# Exploring an antibody interface with a DUF4440 protein

Target, a bacterial DUF4440 domain-containing protein: MPTPQKTLIDLEKKFWQSMVNQDTDTALEMLSEPSLMVSSHGAMKFDHASYRKMAEQGNMVVTSFELSDVEVVFPNDATAIVTYHVKQAVAPRGDGKKATQQEMNDSSTWVKNGKGWQCVMHTETPAEAAPTKH

Starting antibody Fv: VH: QVQLVESGGGLIQPGGSLRLSCAVSGFSFDFQILTWVRQAPGKGLEWVSVISPNGRIYYADSVVGRFTISRDNSKNTLYLQMNSLRAEDTAVYYCASEEFMPFSSVPEEYWGQGTLVTVSS VL: DIQMTQSPSTLSASVGDRVTITCRASQSVYRYLAWYQQKPGKAPKLLIYDTSRLQSGVPSRFSGSGSGTEFTLTISSLQPDDFATYYCQQRSSNYRYTFGQGTKVDIK

This is the structural model for those sequences.
């Protein structure tokens, strides 16, 4: 039987894998309605219809990911906060050869209800803001 | 594939009004951070106004109270209503977009080619 | 609004020269600083974001550095395609992304 921590880590990975697979149905099973998303581009509230529109019609797609330094805290039995470092690659839709790799520090807030865990908020900020000089 | 096309520029007298449009194609308009940037002839770039996907709006001090930015997601169009125009508003007006991406910090940014507004007697 | 001041306003250089452009902010913009290139009659082109990260397709001879209030764009070996005007832009203030006044790089 997986630990509570492993359950949340597996859910986080499943969400990332759904983006790589462009499997929006799987992503929406894990997203609350609505959810909040914050990045260097700002903050936005998504309902399932708007998330699907962004995920399927956005110009850039996630092509790969690797999570590390994953931490999980449980403020209570129904709330989990996951933080991690991610190496991700993004490319223009349909042009995977132009992928750009990025390193980010991410967090997700998950809330448990009668249907299981749903992500209510995701944030990310750039990691390693400057490249290494040589 | 992605295109931004400005229109509505022209010659107008001081105190007059113009409405600029920026038609956007090739991606989901709803998630774009949309910006007007202007450049007077022979001068540098000046940020004018921005509207976020959540509808947050900001203006440069030089235009606040005179210009109104808006977006119509059903028409994939950004607008700039310019009232009480002054000679110093003479510029090429660019629209620019940056795609909101919750899982990337890469700026996916696009610019139009600009539309000229000339304010003179 | 955060004022951005570039120096020099113009410079003359030859192909192969190392070119350095400085940008100063009136208050800290942390690392949220971009550099743009603009050629006559064209829209600006993003070169560098987050101080030092190259946009896709930008040659590696371009680099950026700095933090807080002082930033530098460097072209390690100027090429004919690099004669243009360069602008810094701060992205620290909630969407109010102000530009420097520009630096024109002319052929010598």

The prefixes H: and L: mark the antibody's heavy and light chains, each numbered sequentially. Unprefixed residues, including histidines such as H41, belong to the target. All structures and binding labels here come from prediction, not experiment.

At the start, CDR-H3 lay against nonpolar F15, W16, M19 and M37 and hydrogen-bonded to H41, Q88, Q102 and E124. CDR-H1 met the helix bearing K53 and M54. Each trial was built on and compared with the parent sequence, the best design up to then.

## Trial 1: H:E99D + H:P102R

In CDR-H3, H:E99 lay against G58 and N59, hydrogen-bonding to the N59 backbone, while H:P102 touched M37 and M54. The pair was predicted to impair binding and was dropped. The shorter aspartate lost the hydrogen bond. Arginine bonded to H122 but left M54, and its charge may have suited these nonpolar surroundings poorly.

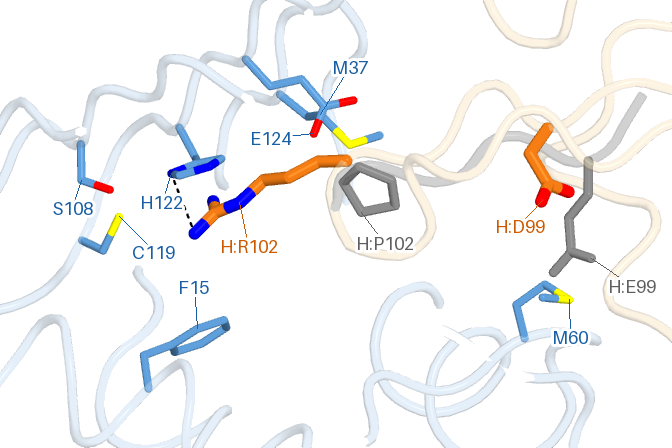
H:P102R and H:E99D near M37, M60 and H122, with old side chains gray, new ones orange and target residues blue. These views use one predicted model apiece and draw its polar contacts as dashes; some don't hold up in repeat predictions, and the text doesn't count them.

## Trial 2: H:V106T + H:Y110R

H:V106 rested on T100 and Q102, with a backbone hydrogen bond to H41; H:Y110 only grazed N59. This variant was a poorer predicted binder, so the parent sequence stayed. Threonine traded valine's contacts for a hydrogen bond to Q102, perhaps a poor exchange, and arginine found no stable partner.

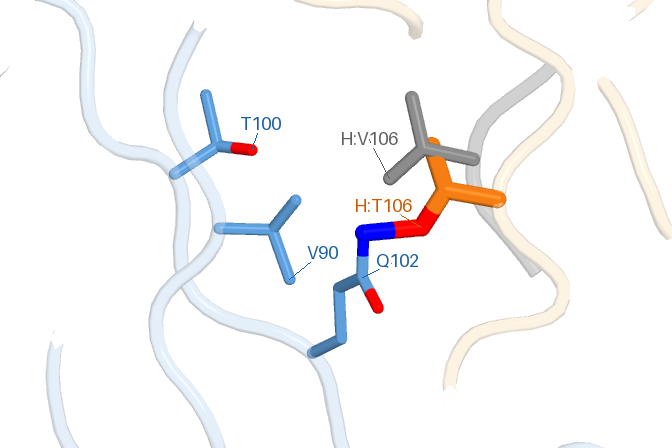
H:V106T beside V90, T100 and Q102.

## Trial 3: H:P102T + H:S104W

H:P102 sat against M37 and M54. H:S104 touched V90 and hydrogen-bonded to H41, Q102 and E124. Changing both was predicted to impair binding, and neither was kept. The antibody shifted, with threonine bonding to E124 and tryptophan meeting M19, M37, Y51 and M54. Accommodating the large ring probably disrupted the loop's existing fit.

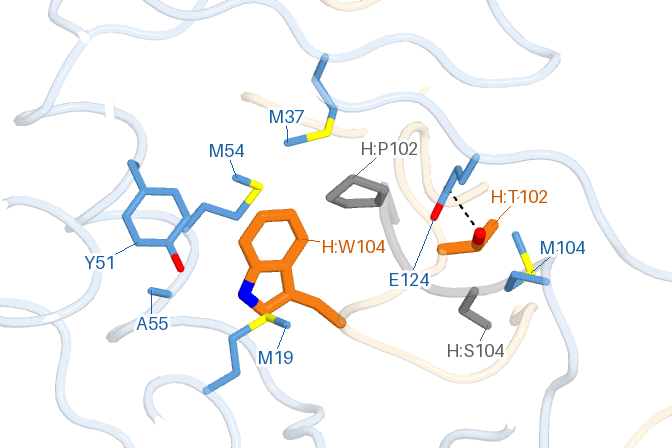
H:S104W and H:P102T near M19, Y51 and E124, with the old binder overlaid on the new pose.

## Trial 4: H:F103H + H:E108P

H:F103 nestled among F15, W16, M19 and H122, and H:E108 touched M60. The result, a far poorer predicted binder, was discarded. Histidine gained hydrogen bonds to H122 and E124 but lost F15, suggesting that polar bonds could not replace nonpolar packing here. Proline still touched M60, though it may have strained the loop.

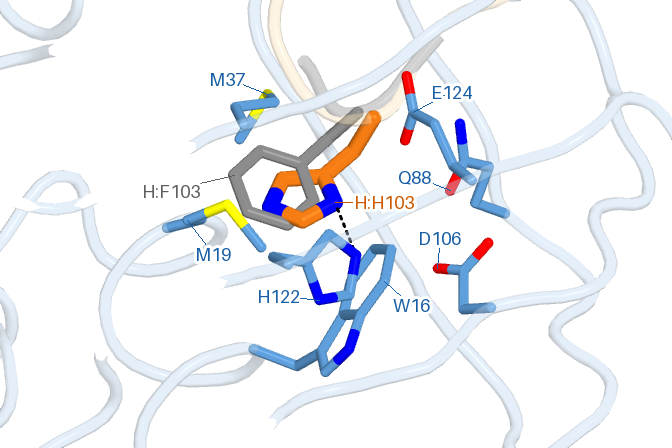
H:F103H among W16, M19, H122 and E124.

## Trial 5: H:S28P + L:R31M

H:S28 in CDR-H1 brushed K53 and Q57, while L:R31 in CDR-L1 had no lasting contact. These changes were predicted to improve binding and entered the parent sequence. Proline settled against K53, Q57 and G58, and methionine reached P126. The pose moved, bringing H:M101 onto V61 and V90. Added nonpolar contact plausibly helped, through either change or both.

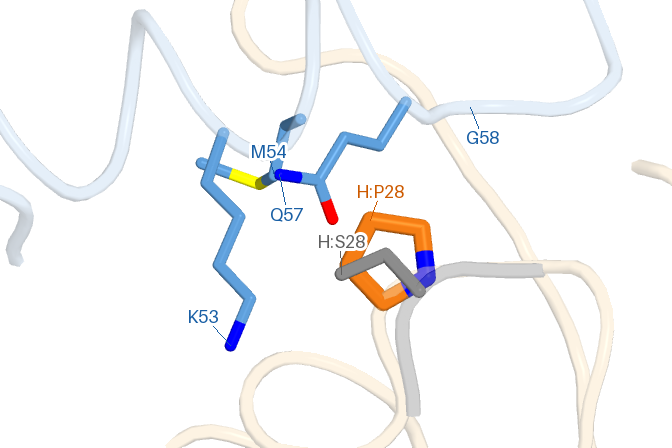
H:S28P beside K53, Q57 and G58.

## Trial 6: H:P107V + L:R53L

H:P107 skimmed H41. L:R53 in CDR-L2 lay on Q102 and P126, hydrogen-bonding to Q102 and the backbones of E103 and A127. Predicted binding was essentially unchanged, and the parent sequence stood. Valine packed against H41, and leucine against Q102, M104 and P126, possibly offsetting the lost hydrogen bonds.

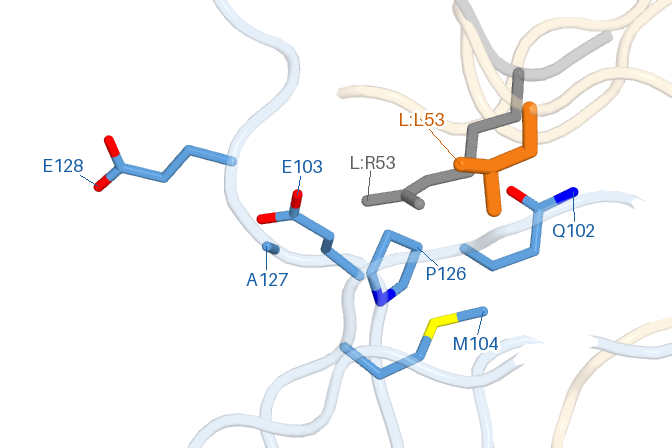
L:R53L near Q102, M104 and P126.

## Trial 7: H:E98S + H:S105N

In CDR-H3, H:E98 hydrogen-bonded to H41 and H:S105 to E124. Together the changes gave a poorer predicted binder and were set aside. Serine scarcely reached H41. Asparagine added bonds to S40, H41 and Q102, but H:V106 lost Q88 and L:R53 its bond to Q102. The new bonds apparently did not repay the losses.

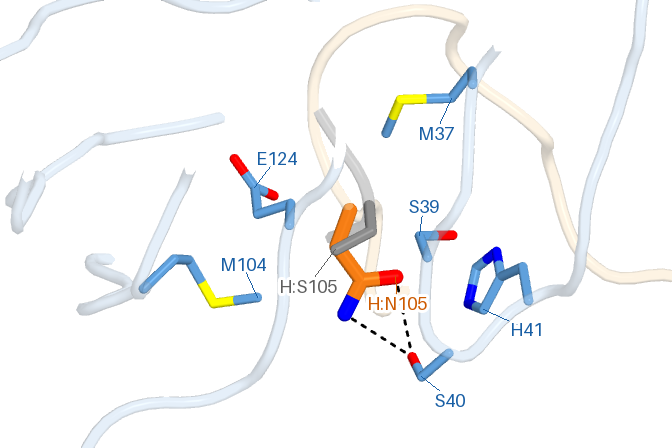
H:S105N near S39, S40, H41 and E124.

## Trial 8: H:P53F + H:P107V

H:P53 in CDR-H2 touched M44, and H:P107 had only glancing contact with H41. This combination was a better predicted binder and became the parent sequence. Phenylalanine spread over H41, G42, A43 and M44, while valine packed on H41. Broader coverage of this stretch may explain the gain, though neither change was tried alone.

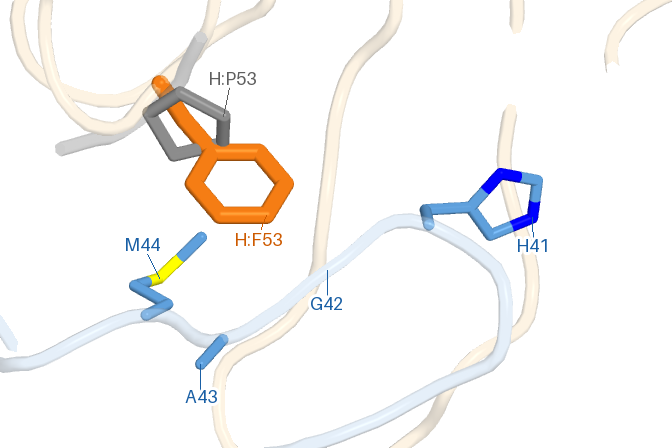
H:P53F alongside H41, G42, A43 and M44.

## Trial 9: H:Y58N + H:E108M

H:Y58 in CDR-H2 made no steady contact, while H:E108 leaned on M60. The changes were predicted to improve binding, and both were carried forward. Asparagine also stayed clear of the target, and methionine kept the M60 contact. An uncharged chain may suit M60 better than a carboxylate, but the contacts offered no clear explanation.

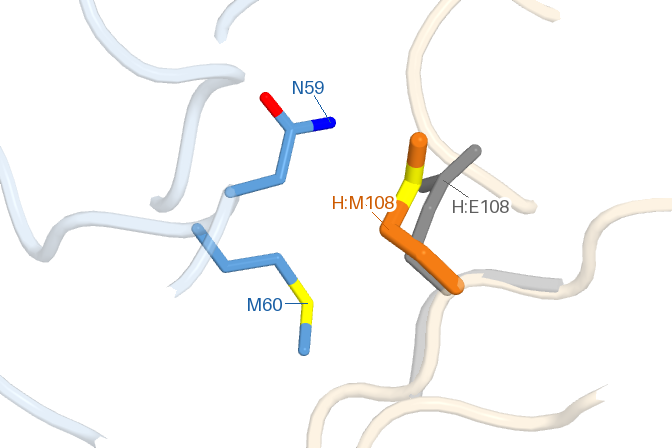
H:E108M beside N59 and M60.

## Trial 10: H:M101L + L:R53L

H:M101 in CDR-H3 lay across M60, V61 and V90. L:R53 touched M104 and hydrogen-bonded to Q102. A poorer predicted binder resulted, leaving the parent sequence in place. H:L101 exchanged V61 for V62, while L:L53 exchanged M104 for P126 and could not hydrogen-bond to Q102. Losing that bond may have mattered, although trial 6 had tolerated it in another background.

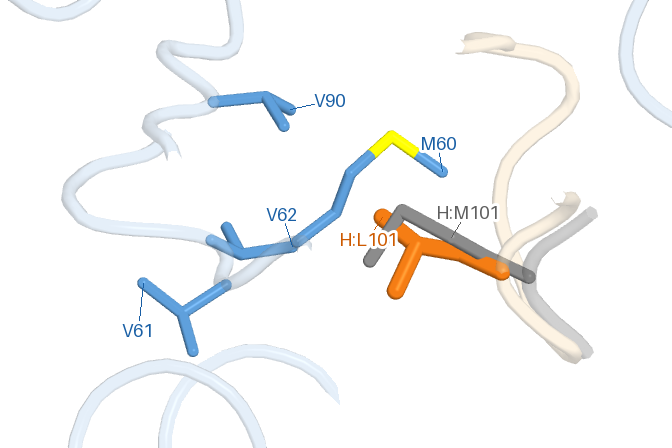
H:M101L among M60, V61, V62 and V90.

## Trial 11: H:F103L + L:Y49S

H:F103 filled its place among F15, W16, M19 and H122, and framework residue L:Y49 touched H41. The pair was predicted to impair binding and was not retained. Leucine kept F15 but otherwise moved to L31, M37, F46 and Y51; serine lost H41. With trial 4, this suggested that the pocket preferred a nonpolar aromatic ring, though both trials included another change.

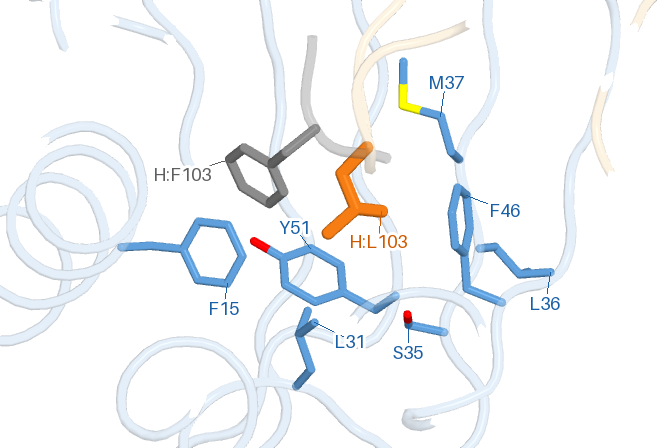
H:F103L near the target's F15, L31, M37, F46 and Y51.

## Trial 12: H:P28S + H:E99G

H:P28 rested against K53, Q57 and G58. H:E99 ran along G58, N59 and M60, bonding to the N59 backbone. This design was a much poorer predicted binder and was dropped. Serine retained only K53, and glycine made no stable contact. Both changes loosened the hold around G58, and glycine may also have made CDR-H3 too flexible.

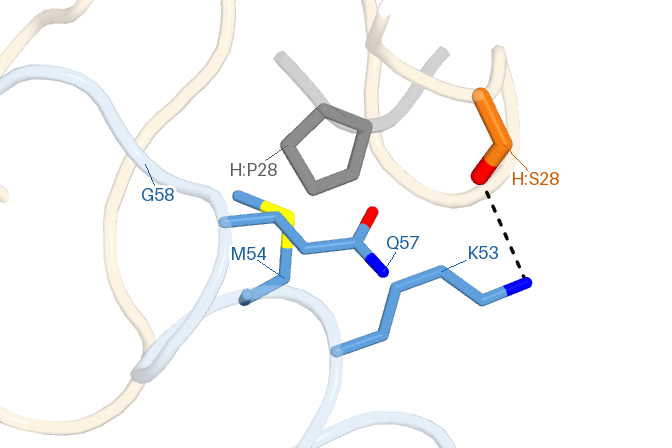
H:P28S near K53, Q57 and G58.

## Trial 13: H:M101L + L:Y97W

H:M101 touched M60, V61 and V90, whereas L:Y97 in CDR-L3 had no persistent contact. Predicted binding stayed about level, so the parent sequence remained. Leucine kept only M60, and tryptophan did not engage the target. Methionine's additional contacts seemed dispensable.

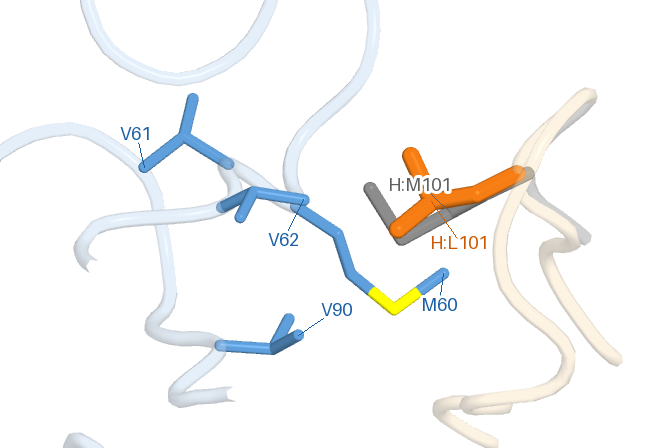
H:M101L shown with M60, V61, V62 and V90.

## Trial 14: H:M101L + L:V29I

H:M101 again started on M60, V61 and V90, and L:V29 in CDR-L1 lacked a steady partner. The variant was neither a better nor a poorer predicted binder and was not adopted. Leucine touched M60, and isoleucine stayed off the target. Leucine's repeated tolerance pointed toward L:R53L as the likelier liability in trial 10.

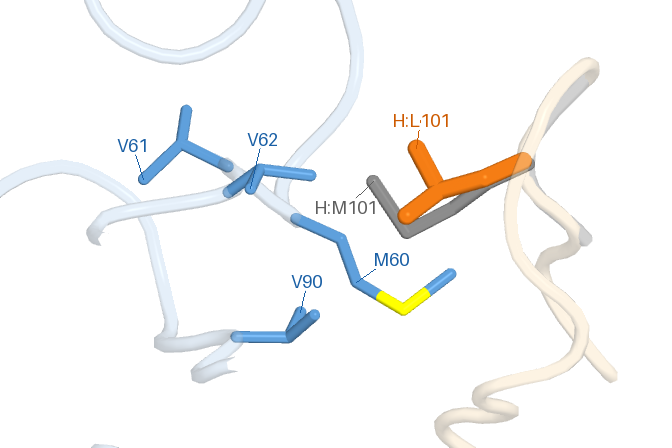
H:M101L next to M60, V61, V62 and V90.

## Trial 15: H:P28D + L:Y49H

H:P28 contacted K53, Q57 and G58, and L:Y49 lay against H41. Predicted binding hardly moved, and the parent sequence was kept. Aspartate gave up Q57 and G58 but formed a salt bridge with K53, which may have compensated. Histidine lost H41, hinting that this contact was not the main issue in trial 11.

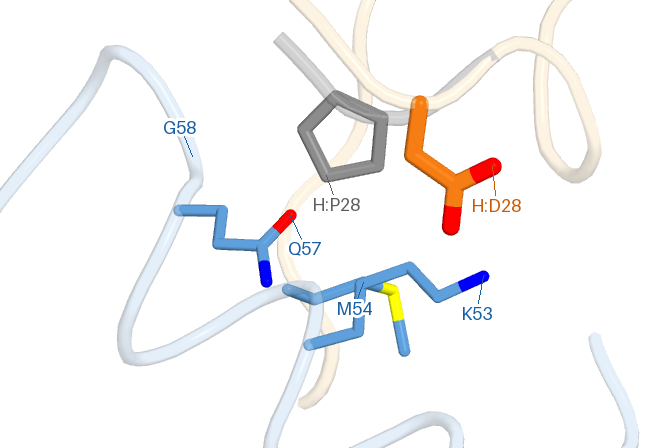
H:P28D beside K53, Q57 and G58.

## The final design

The best design came from trial 9 and carried H:S28P + H:P53F + H:Y58N + H:P107V + H:E108M + L:R31M. It was a far better predicted binder than the start, with a confidently modelled interface.

Final sequence: VH: QVQLVESGGGLIQPGGSLRLSCAVSGFPFDFQILTWVRQAPGKGLEWVSVISFNGRINYADSVVGRFTISRDNSKNTLYLQMNSLRAEDTAVYYCASEEFMPFSSVVMEYWGQGTLVTVSS VL: DIQMTQSPSTLSASVGDRVTITCRASQSVYMYLAWYQQKPGKAPKLLIYDTSRLQSGVPSRFSGSGSGTEFTLTISSLQPDDFATYYCQQRSSNYRYTFGQGTKVDIK

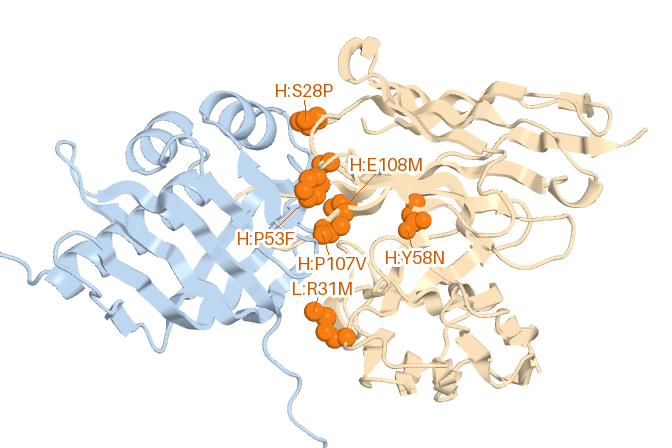
The final complex, with the target pale blue, the binder pale orange and side chains differing from the start as orange spheres.

## What this target wants

Changes came in pairs, so individual preferences remain inferences. The predictions favored an interface centred on CDR-H3, with phenylalanine at H:103 against F15, W16, M19 and H122, and proline at H:102 against F46, Y51 and M54. Glutamate at H:99 reached the N59 backbone, while small serines at H:104 and H:105 bonded to Q88 and E124.

Around that core, the predictions favored nonpolar side chains: methionine or leucine at H:101 and methionine at H:108 for M60, valines at H:106 and H:107 for V90 and H41, and phenylalanine at H:53 for M44. H:F31 and H:D30 held the K53 helix throughout the accepted designs' final form, and proline or aspartate suited nearby H:28. Arginine at L:53 supplied a hydrogen bond to Q102.

The predictions disfavored variants that shortened H:E98 or H:E99, replaced H:P102 or H:F103, enlarged the serines at H:104 or H:105, or made H:106 polar. New hydrogen bonds were no guarantee of better predicted binding when they displaced existing packing.